# Designing a minibinder for an integron gene cassette protein

The target is an integron gene cassette protein from Planctomycetia, possibly a single domain of it. Its binding site combines strands, loops and a short helical stretch, with aromatic and charged side chains intermixed.

Target sequence: MTETLHNGWTLRFRPNVHMYCHELTATRGDHELQVSCEDMPSGGVGIWPYSLEFDTATYADLLVALRSWAADLDADYRLYVSRDEFETN

Starting binder, 94 residues: GREVYEKIREIVKEYKKTLDVEGFAERLMELFSRVFTGEGVEELIEERLDEFFKNADFSKVSEEILERRVMVFYRHLSHDVEEHKKELEREKNN

Predicted complex (target, then binder):
């Protein structure tokens, strides 16, 4: 488990909590939520923030944090911002 | 492709209504056995599904999240089936 700070969000990562699935928890102040994070068959990591409910500004800040966190991975990543994007790609 | 994703949504929706985990597994096995065929493929599907259900409690997972997990599992399974077929072809060409 790792804990890092990105764009004001604390991101806690616990690998392999279930088949292909990781646990990624984002906290800032009173906000605490789980961001879906899983291995992709291509060898990279997928991240699915699109099911989260936030106001536009809070969501935008979280996306910046997730991109910053993912850029530090020693692996490729894909951040899916909509259901349609995931299902067509 | 799209037909499989639609079927996954139906199967997950049914599970979230009934909470019948055995039925959920049967529906996925039936679906993937129709989609993926070949020597040893049914056993591969069964093995991967057994792992997917091991130590899992999907009743606490939202419908949307469970859909995604099954769709990601499907993508991994598709890759595993392709790799399995390539290995069989290498064995036949020796």
């Amino acid at each position: 488990m790792t804990e890092t700070l990105h764009n004001g969000w604390t991101l806690r990562f616990r690998p392999n909590v279930h088949m292909y699935c990781h646990e990624l928890t984002a906290t800032r102040g009173d906000h605490e939520l789980q961001v879906s994070c899983e291995d992709m068959p291509s060898g990279g990591v997928g991240i699915w923030p699109y099911s989260l409910e936030f106001d536009t500004a809070t969501y935008a800040d979280l996306l910046v944090a997730l991109r910053s966190w993912a850029a530090d991975l020693d692996a490729d990543y894909r951040l899916y911002v909509s259901r349609d994007e995931f299902e067509t790609n | 492709g799209r037909e499989v994703y639609e079927k996954i949504r139906e199967i997950v929706k049914e599970y979230k209504k009934t909470l019948d985990v055995e039925g959920f597994a049967e529906r996925l096995m039936e679906l993937f056995s129709r989609v993926f065929t070949g020597e040893g493929v049914e056993e591969l599907i069964e093995e991967r599904l057994d792992e997917f259900f091991k130590n899992a409690d999907f009743s606490k997972v939202s419908e949307e999240i469970l859909e995604r997990r099954v769709m990601v599992f499907y993508r991994h399974l598709s890759h595993d089936v392709e790799e399995h077929k390539k290995e069989l072809e290498r064995e036949k060409n020796n």

All structures and binding outcomes here are computed, not measured. Each variant is compared with the incumbent, the best design so far, and residues belong to the binder unless identified as the target's.

## F73L

Problem: Were the binder to carry F73L, how would it fare against the incumbent?

Solution: Likely on par, so the starting design stays. On helix 4, leucine packs against target M19 as phenylalanine does, suggesting that this contact needs no aromatic ring.

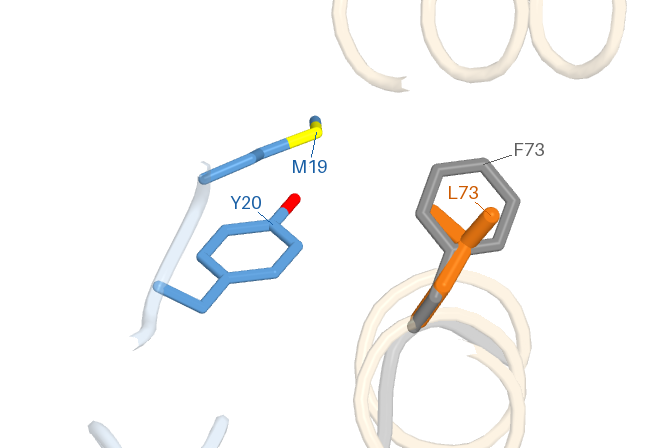
F73L beside target M19 and Y20, with the old side chain gray, the new one orange and target residues blue. Each close-up shows one of several predicted models, with close polar atoms joined by dashes; the text counts only contacts that most of the models share.

## E67Q

Problem: Is E67Q bad news for binding?

Solution: No, it is predicted to be neutral. Glutamine removes a negative charge from helix 4, and with it the salt bridge to target R83. That bridge appears dispensable.

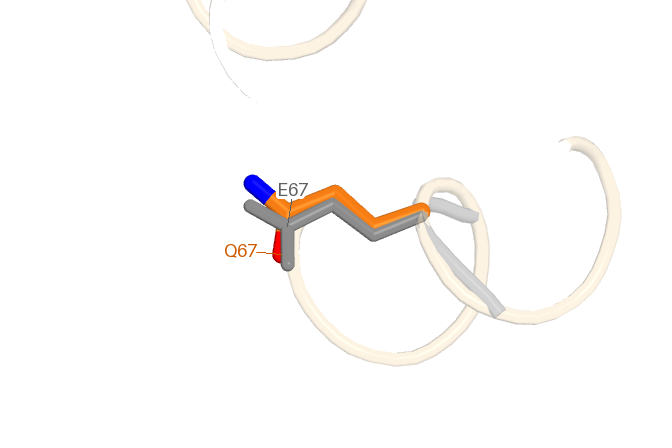
E67Q, with the old binder superimposed on the new pose and no target residue close enough to draw.

## H76L

Problem: Does H76L affect how the binder binds?

Solution: It seems to: predicted binding weakens sharply, and the replacement is dropped. H76, on helix 4, nestles against target Y20, D39, M40 and P41 and hydrogen-bonds to the D39 backbone. Leucine yields no reliable pose, plausibly because it offers neither a flat ring nor a hydrogen-bonding side chain.

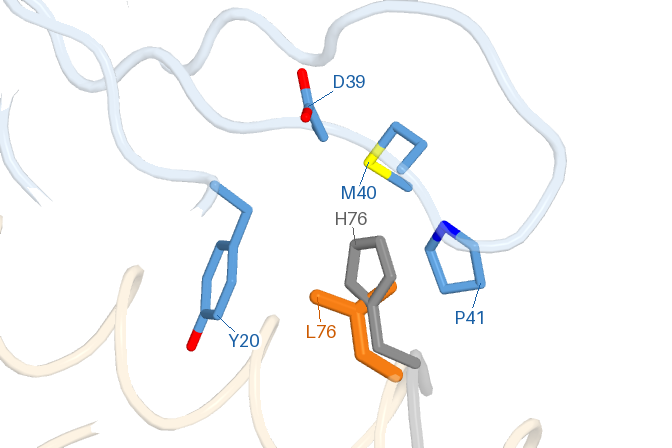
H76L with target Y20, D39, M40 and P41.

## R48L

Problem: Assuming the R48L variant were built, would it beat the incumbent?

Solution: Probably not; they would be even. R48, on helix 3, only grazes target M19 and Y20. Leucine packs against that methionine, but R68 loses its hydrogen bond to target S36, so gain and loss may cancel.

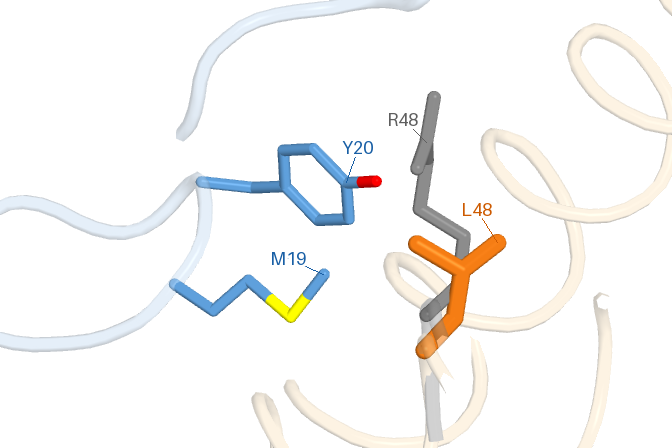
R48L near target M19 and Y20.

## E67K

Problem: Does the E67K variant bind more tightly than the incumbent?

Solution: No, about as tightly in the model. Lysine gives up the salt bridge to target R83 and finds no lasting partner. Tolerance of even a reversed charge suggests that position 67 contributes little.

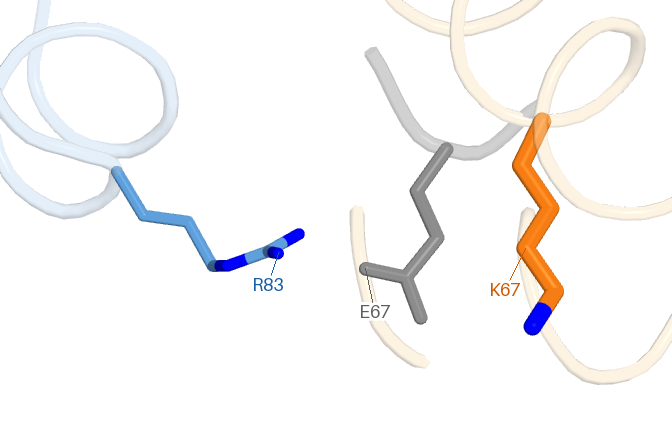
E67K near target R83.

## R9Q

Problem: How would a binder carrying R9Q compare with the incumbent?

Solution: Likely on par. On helix 1, R9 forms a salt bridge with target E87 but also lies near the positive target R83. Glutamine engages neither, perhaps shedding attraction and repulsion in similar measure.

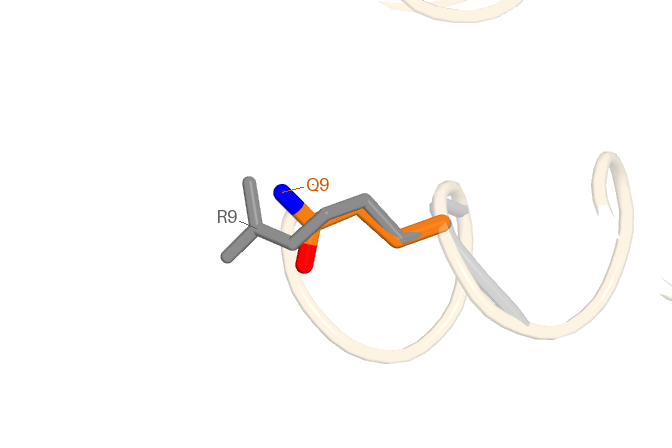
R9Q, with the old binder overlaid on the new pose and no target residue within drawing range.

## R75W

Problem: Does R75W spell trouble for binding?

Solution: No, the prediction is about level. R75, on helix 4, rests on target P41 and F86 and hydrogen-bonds to the backbone of target F86 and N89. Tryptophan loses those bonds but spreads across target M40, P41, Y80, F86 and N89, and this broader packing may compensate.

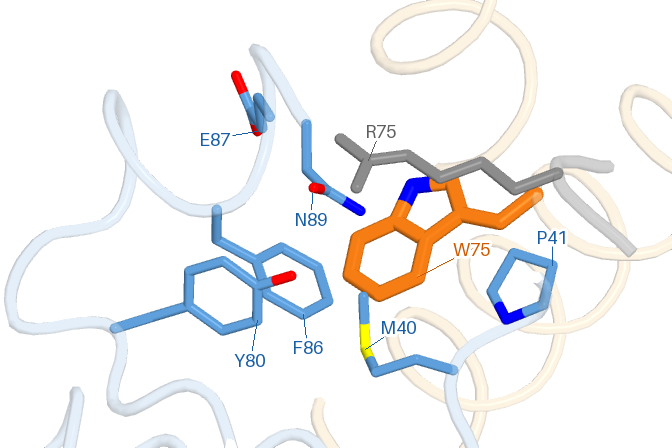
R75W among target M40, P41, Y80, F86, E87 and N89.

## A56K

Problem: Does A56K make a difference to binding?

Solution: It seems to: predicted binding improves, and this variant becomes the incumbent. From a binder loop, alanine scarcely reaches target H18, whereas lysine packs against it, probably using its long hydrocarbon stem. F58 gives up its own contact with that histidine, while V72 gains one with target M40.

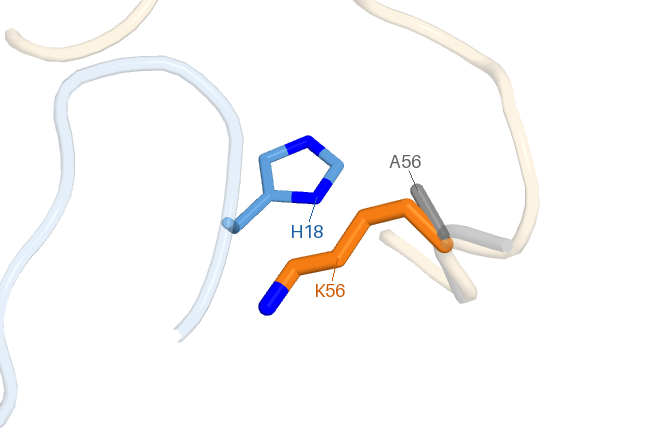
A56K beside target H18.

## H76L on the A56K background

Problem: If H76L were built into the new incumbent, would the variant beat it?

Solution: Probably not; it would fall far short. Again, no trustworthy pose emerges. K56 apparently cannot make up for the histidine's packing and its hydrogen bond to the target's D39 backbone.

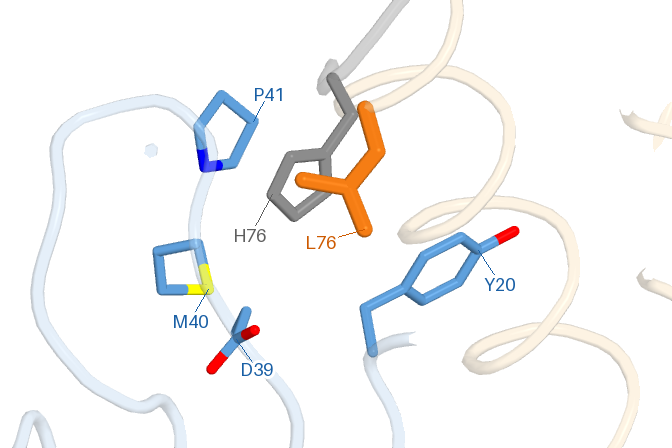
H76L alongside target Y20, D39, M40 and P41.

## V4A

Problem: Does the V4A variant hold the target more tightly?

Solution: No, predicted binding is about the same. Neither valine nor alanine at this helix 1 position makes a persistent contact with the target, so trimming it probably costs the interface nothing.

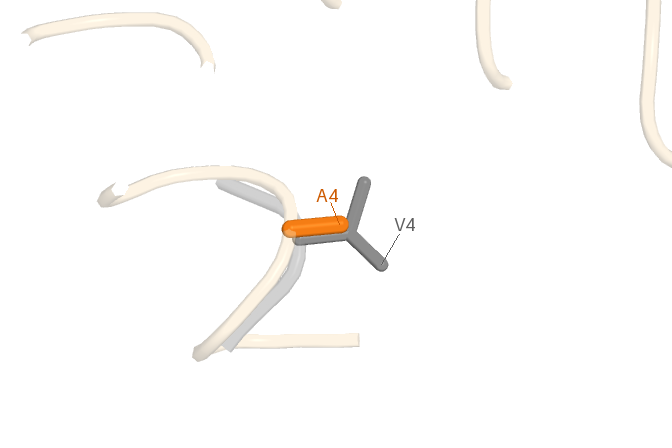
V4A, with no target residue near enough to show.

## F73R

Problem: Were the binder to carry F73R, how would it fare?

Solution: Likely far worse, so F73 stays. Phenylalanine packs against target M19, while arginine leaves the complex without a credible pose. Since leucine is tolerated, the probable difficulty is a charge placed in a nonpolar contact.

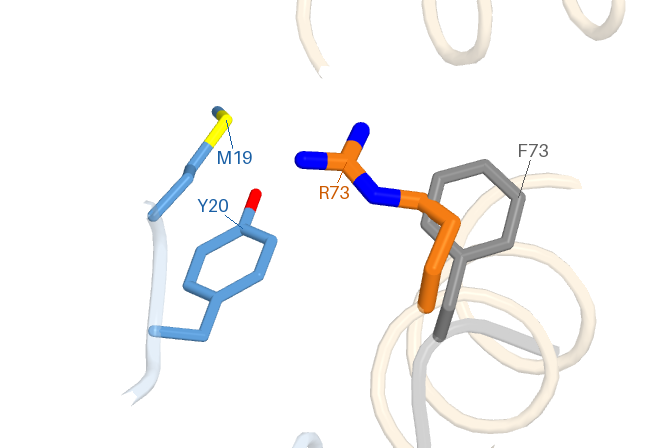
F73R near target M19 and Y20.

## F52M

Problem: Is F52M bad for binding?

Solution: No, the model treats it as neutral. F52, on helix 3, packs against target M19. The methionine variant instead makes a backbone hydrogen bond to target H18, while R48 picks up contact with target M19, possibly filling in.

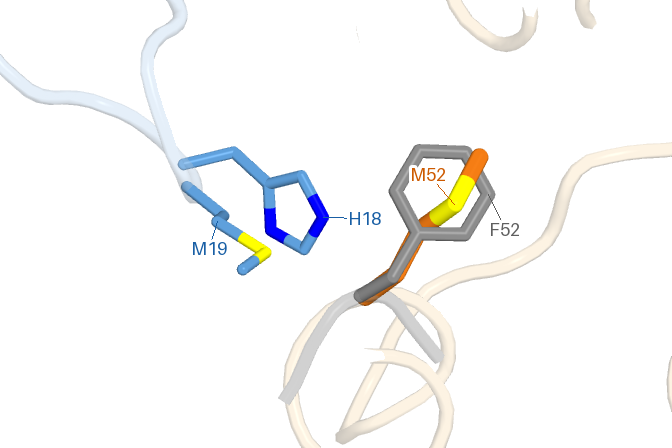
F52M with target H18 and M19.

## E6K

Problem: Does E6K affect binding?

Solution: It doesn't appear to in the prediction. The charge on this helix 1 residue flips, but neither side chain engages the target consistently.

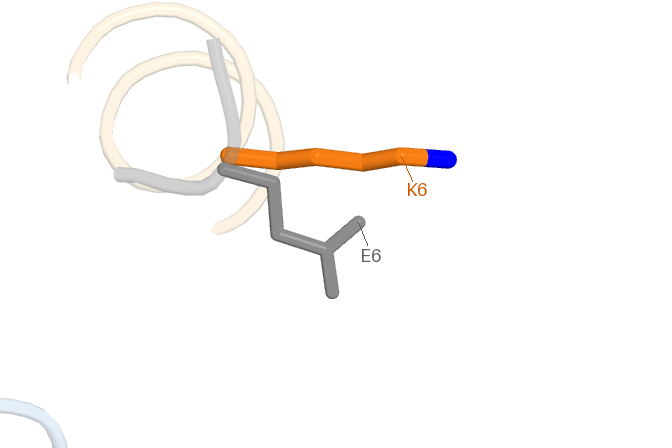
E6K, with no target residue close enough to appear.

## R75K

Problem: Assuming the R75K variant were made, would it outdo the incumbent?

Solution: Probably not; it would fall short. Lysine keeps arginine's packing on target P41 and F86 and its hydrogen bond to the F86 backbone, so local contacts don't explain the result. Elsewhere, contacts grow around target H18, but R68 and R69 both lose their salt bridges to target E38. Given that tryptophan is tolerated, a broad, flat group here may help seat helix 4.

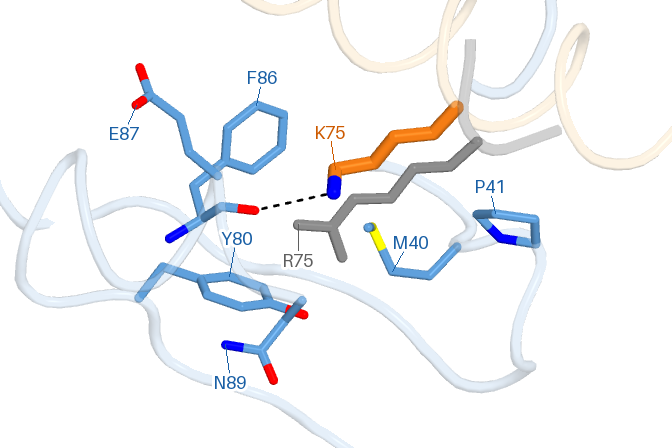
R75K among target M40, P41, Y80, F86, E87 and N89.

## G23E

Problem: Does the G23E variant bind more tightly than the incumbent?

Solution: No, it is expected to bind about equally. Glutamate generally suits a helix better than glycine, but this helix 2 position has no regular contact with the target in either form.

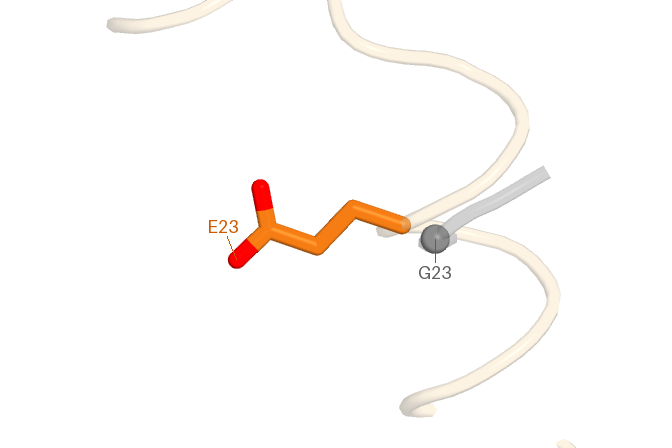
G23E, with no target residue in drawing range.

## V72L

Problem: How would the binder fare with V72L?

Solution: Likely worse, so valine stays. From helix 4, V72 fits against target E38, M40, W48 and F86, whereas leucine touches only target Y20 and E38. The salt bridges from R68 and R69 to target E38 disappear, as does M71's contact with target F86. The extra bulk probably nudges the helix out of position.

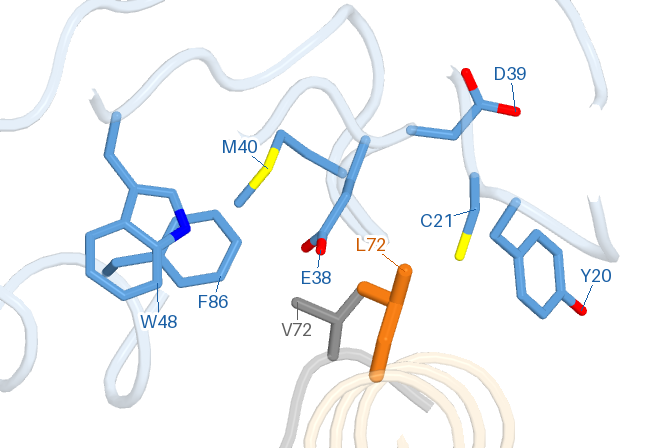
V72L with target Y20, C21, E38, D39, M40, W48 and F86.

## R69K

Problem: Does R69K hurt binding?

Solution: No, it is predicted to be neutral. At this helix 4 position, lysine loses arginine's packing on target C21 but preserves the salt bridge to target E38. Positive charge may be enough here.

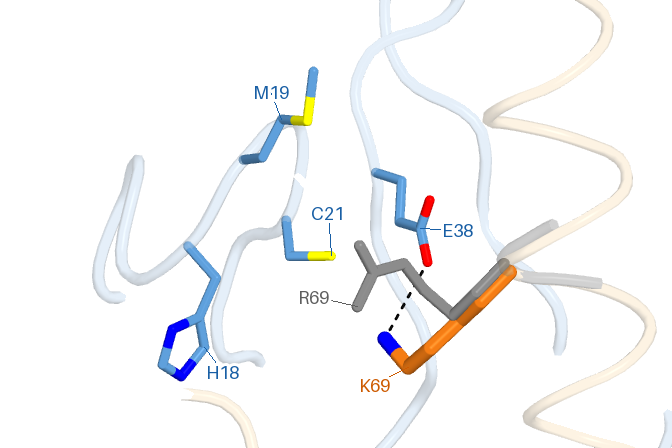
R69K near target H18, M19, C21 and E38.

## F52V

Problem: Does F52V change how well the binder binds?

Solution: It seems to: predicted binding weakens, and F52 is kept. Valine still touches target M19 and adds target Y20, but its neighbors suffer: F73 loses target M19, R69 loses target C21 and V72 loses target M40. Since methionine is tolerated, a short, branched side chain may be too small to support the surrounding packing.

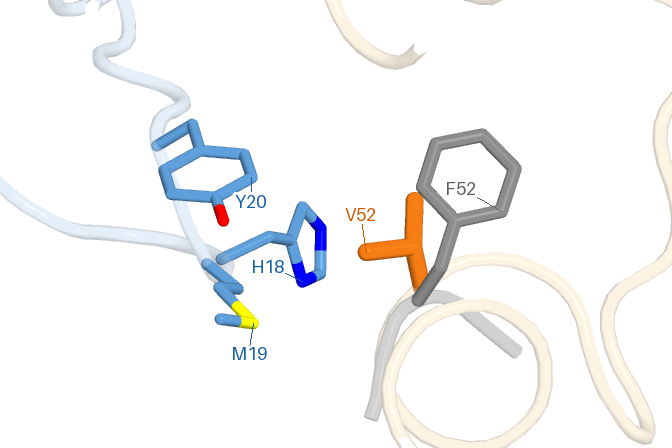
F52V beside target H18, M19 and Y20.

## E64M

Problem: If the E64M variant were built, would it beat the incumbent?

Solution: Most likely yes, and it takes over. In the incumbent, this helix 4 glutamate merely brushes target Y50 and R83. Methionine packs against target Y50 and S51, and its flexible, nonpolar side chain plausibly suits the tyrosine ring better than a carboxylate does. The predicted gain comes despite E67 now lying near the like-charged target E87.

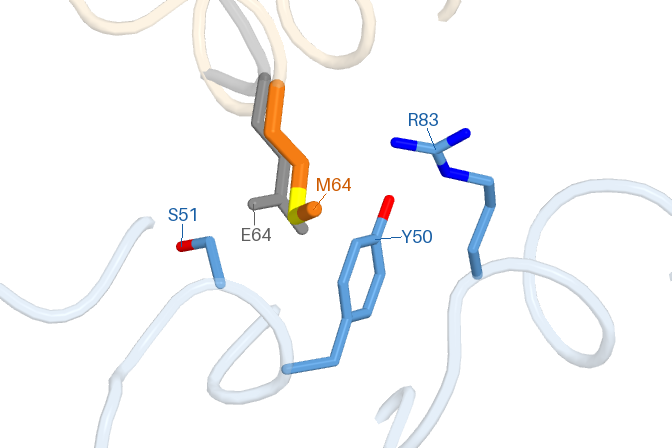
E64M with target Y50, S51 and R83.

## The resulting design

The best design overall carries A56K + E64M. It is predicted to bind better than the starting design, with a confidently modelled interface.

Final sequence: GREVYEKIREIVKEYKKTLDVEGFAERLMELFSRVFTGEGVEELIEERLDEFFKNKDFSKVSEMILERRVMVFYRHLSHDVEEHKKELEREKNN

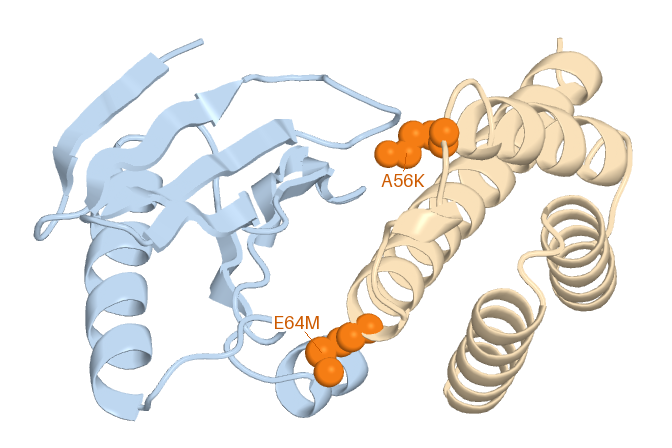
The whole final complex, with the target pale blue, the binder pale orange and the side chains changed from the start as orange spheres.

## What this target wants from a binder

The predictions favor an interface carried by helix 4, with histidine at 76 to reach the target's D39 backbone, compact valine at 72 against target W48 and F86, and arginine or tryptophan at 75 over target P41 and F86. R68 and a positive residue at 69 pair with target E38. Those bridges vanish in two variants predicted to be weaker, although R68 itself is never replaced.

Around target M19, the models favor nonpolar side chains of sufficient size: phenylalanine or leucine at 73, phenylalanine or methionine at 52. The predicted gains come from turning glancing contacts into packing, with lysine at 56 on target H18 and methionine at 64 on target Y50 and S51. The same move at 48 brings no benefit, and the salt bridges from 9 and 67 each appear optional.

The predictions argue most strongly against leucine at 76 and arginine at 73, and also against leucine at 72, valine at 52 and lysine at 75.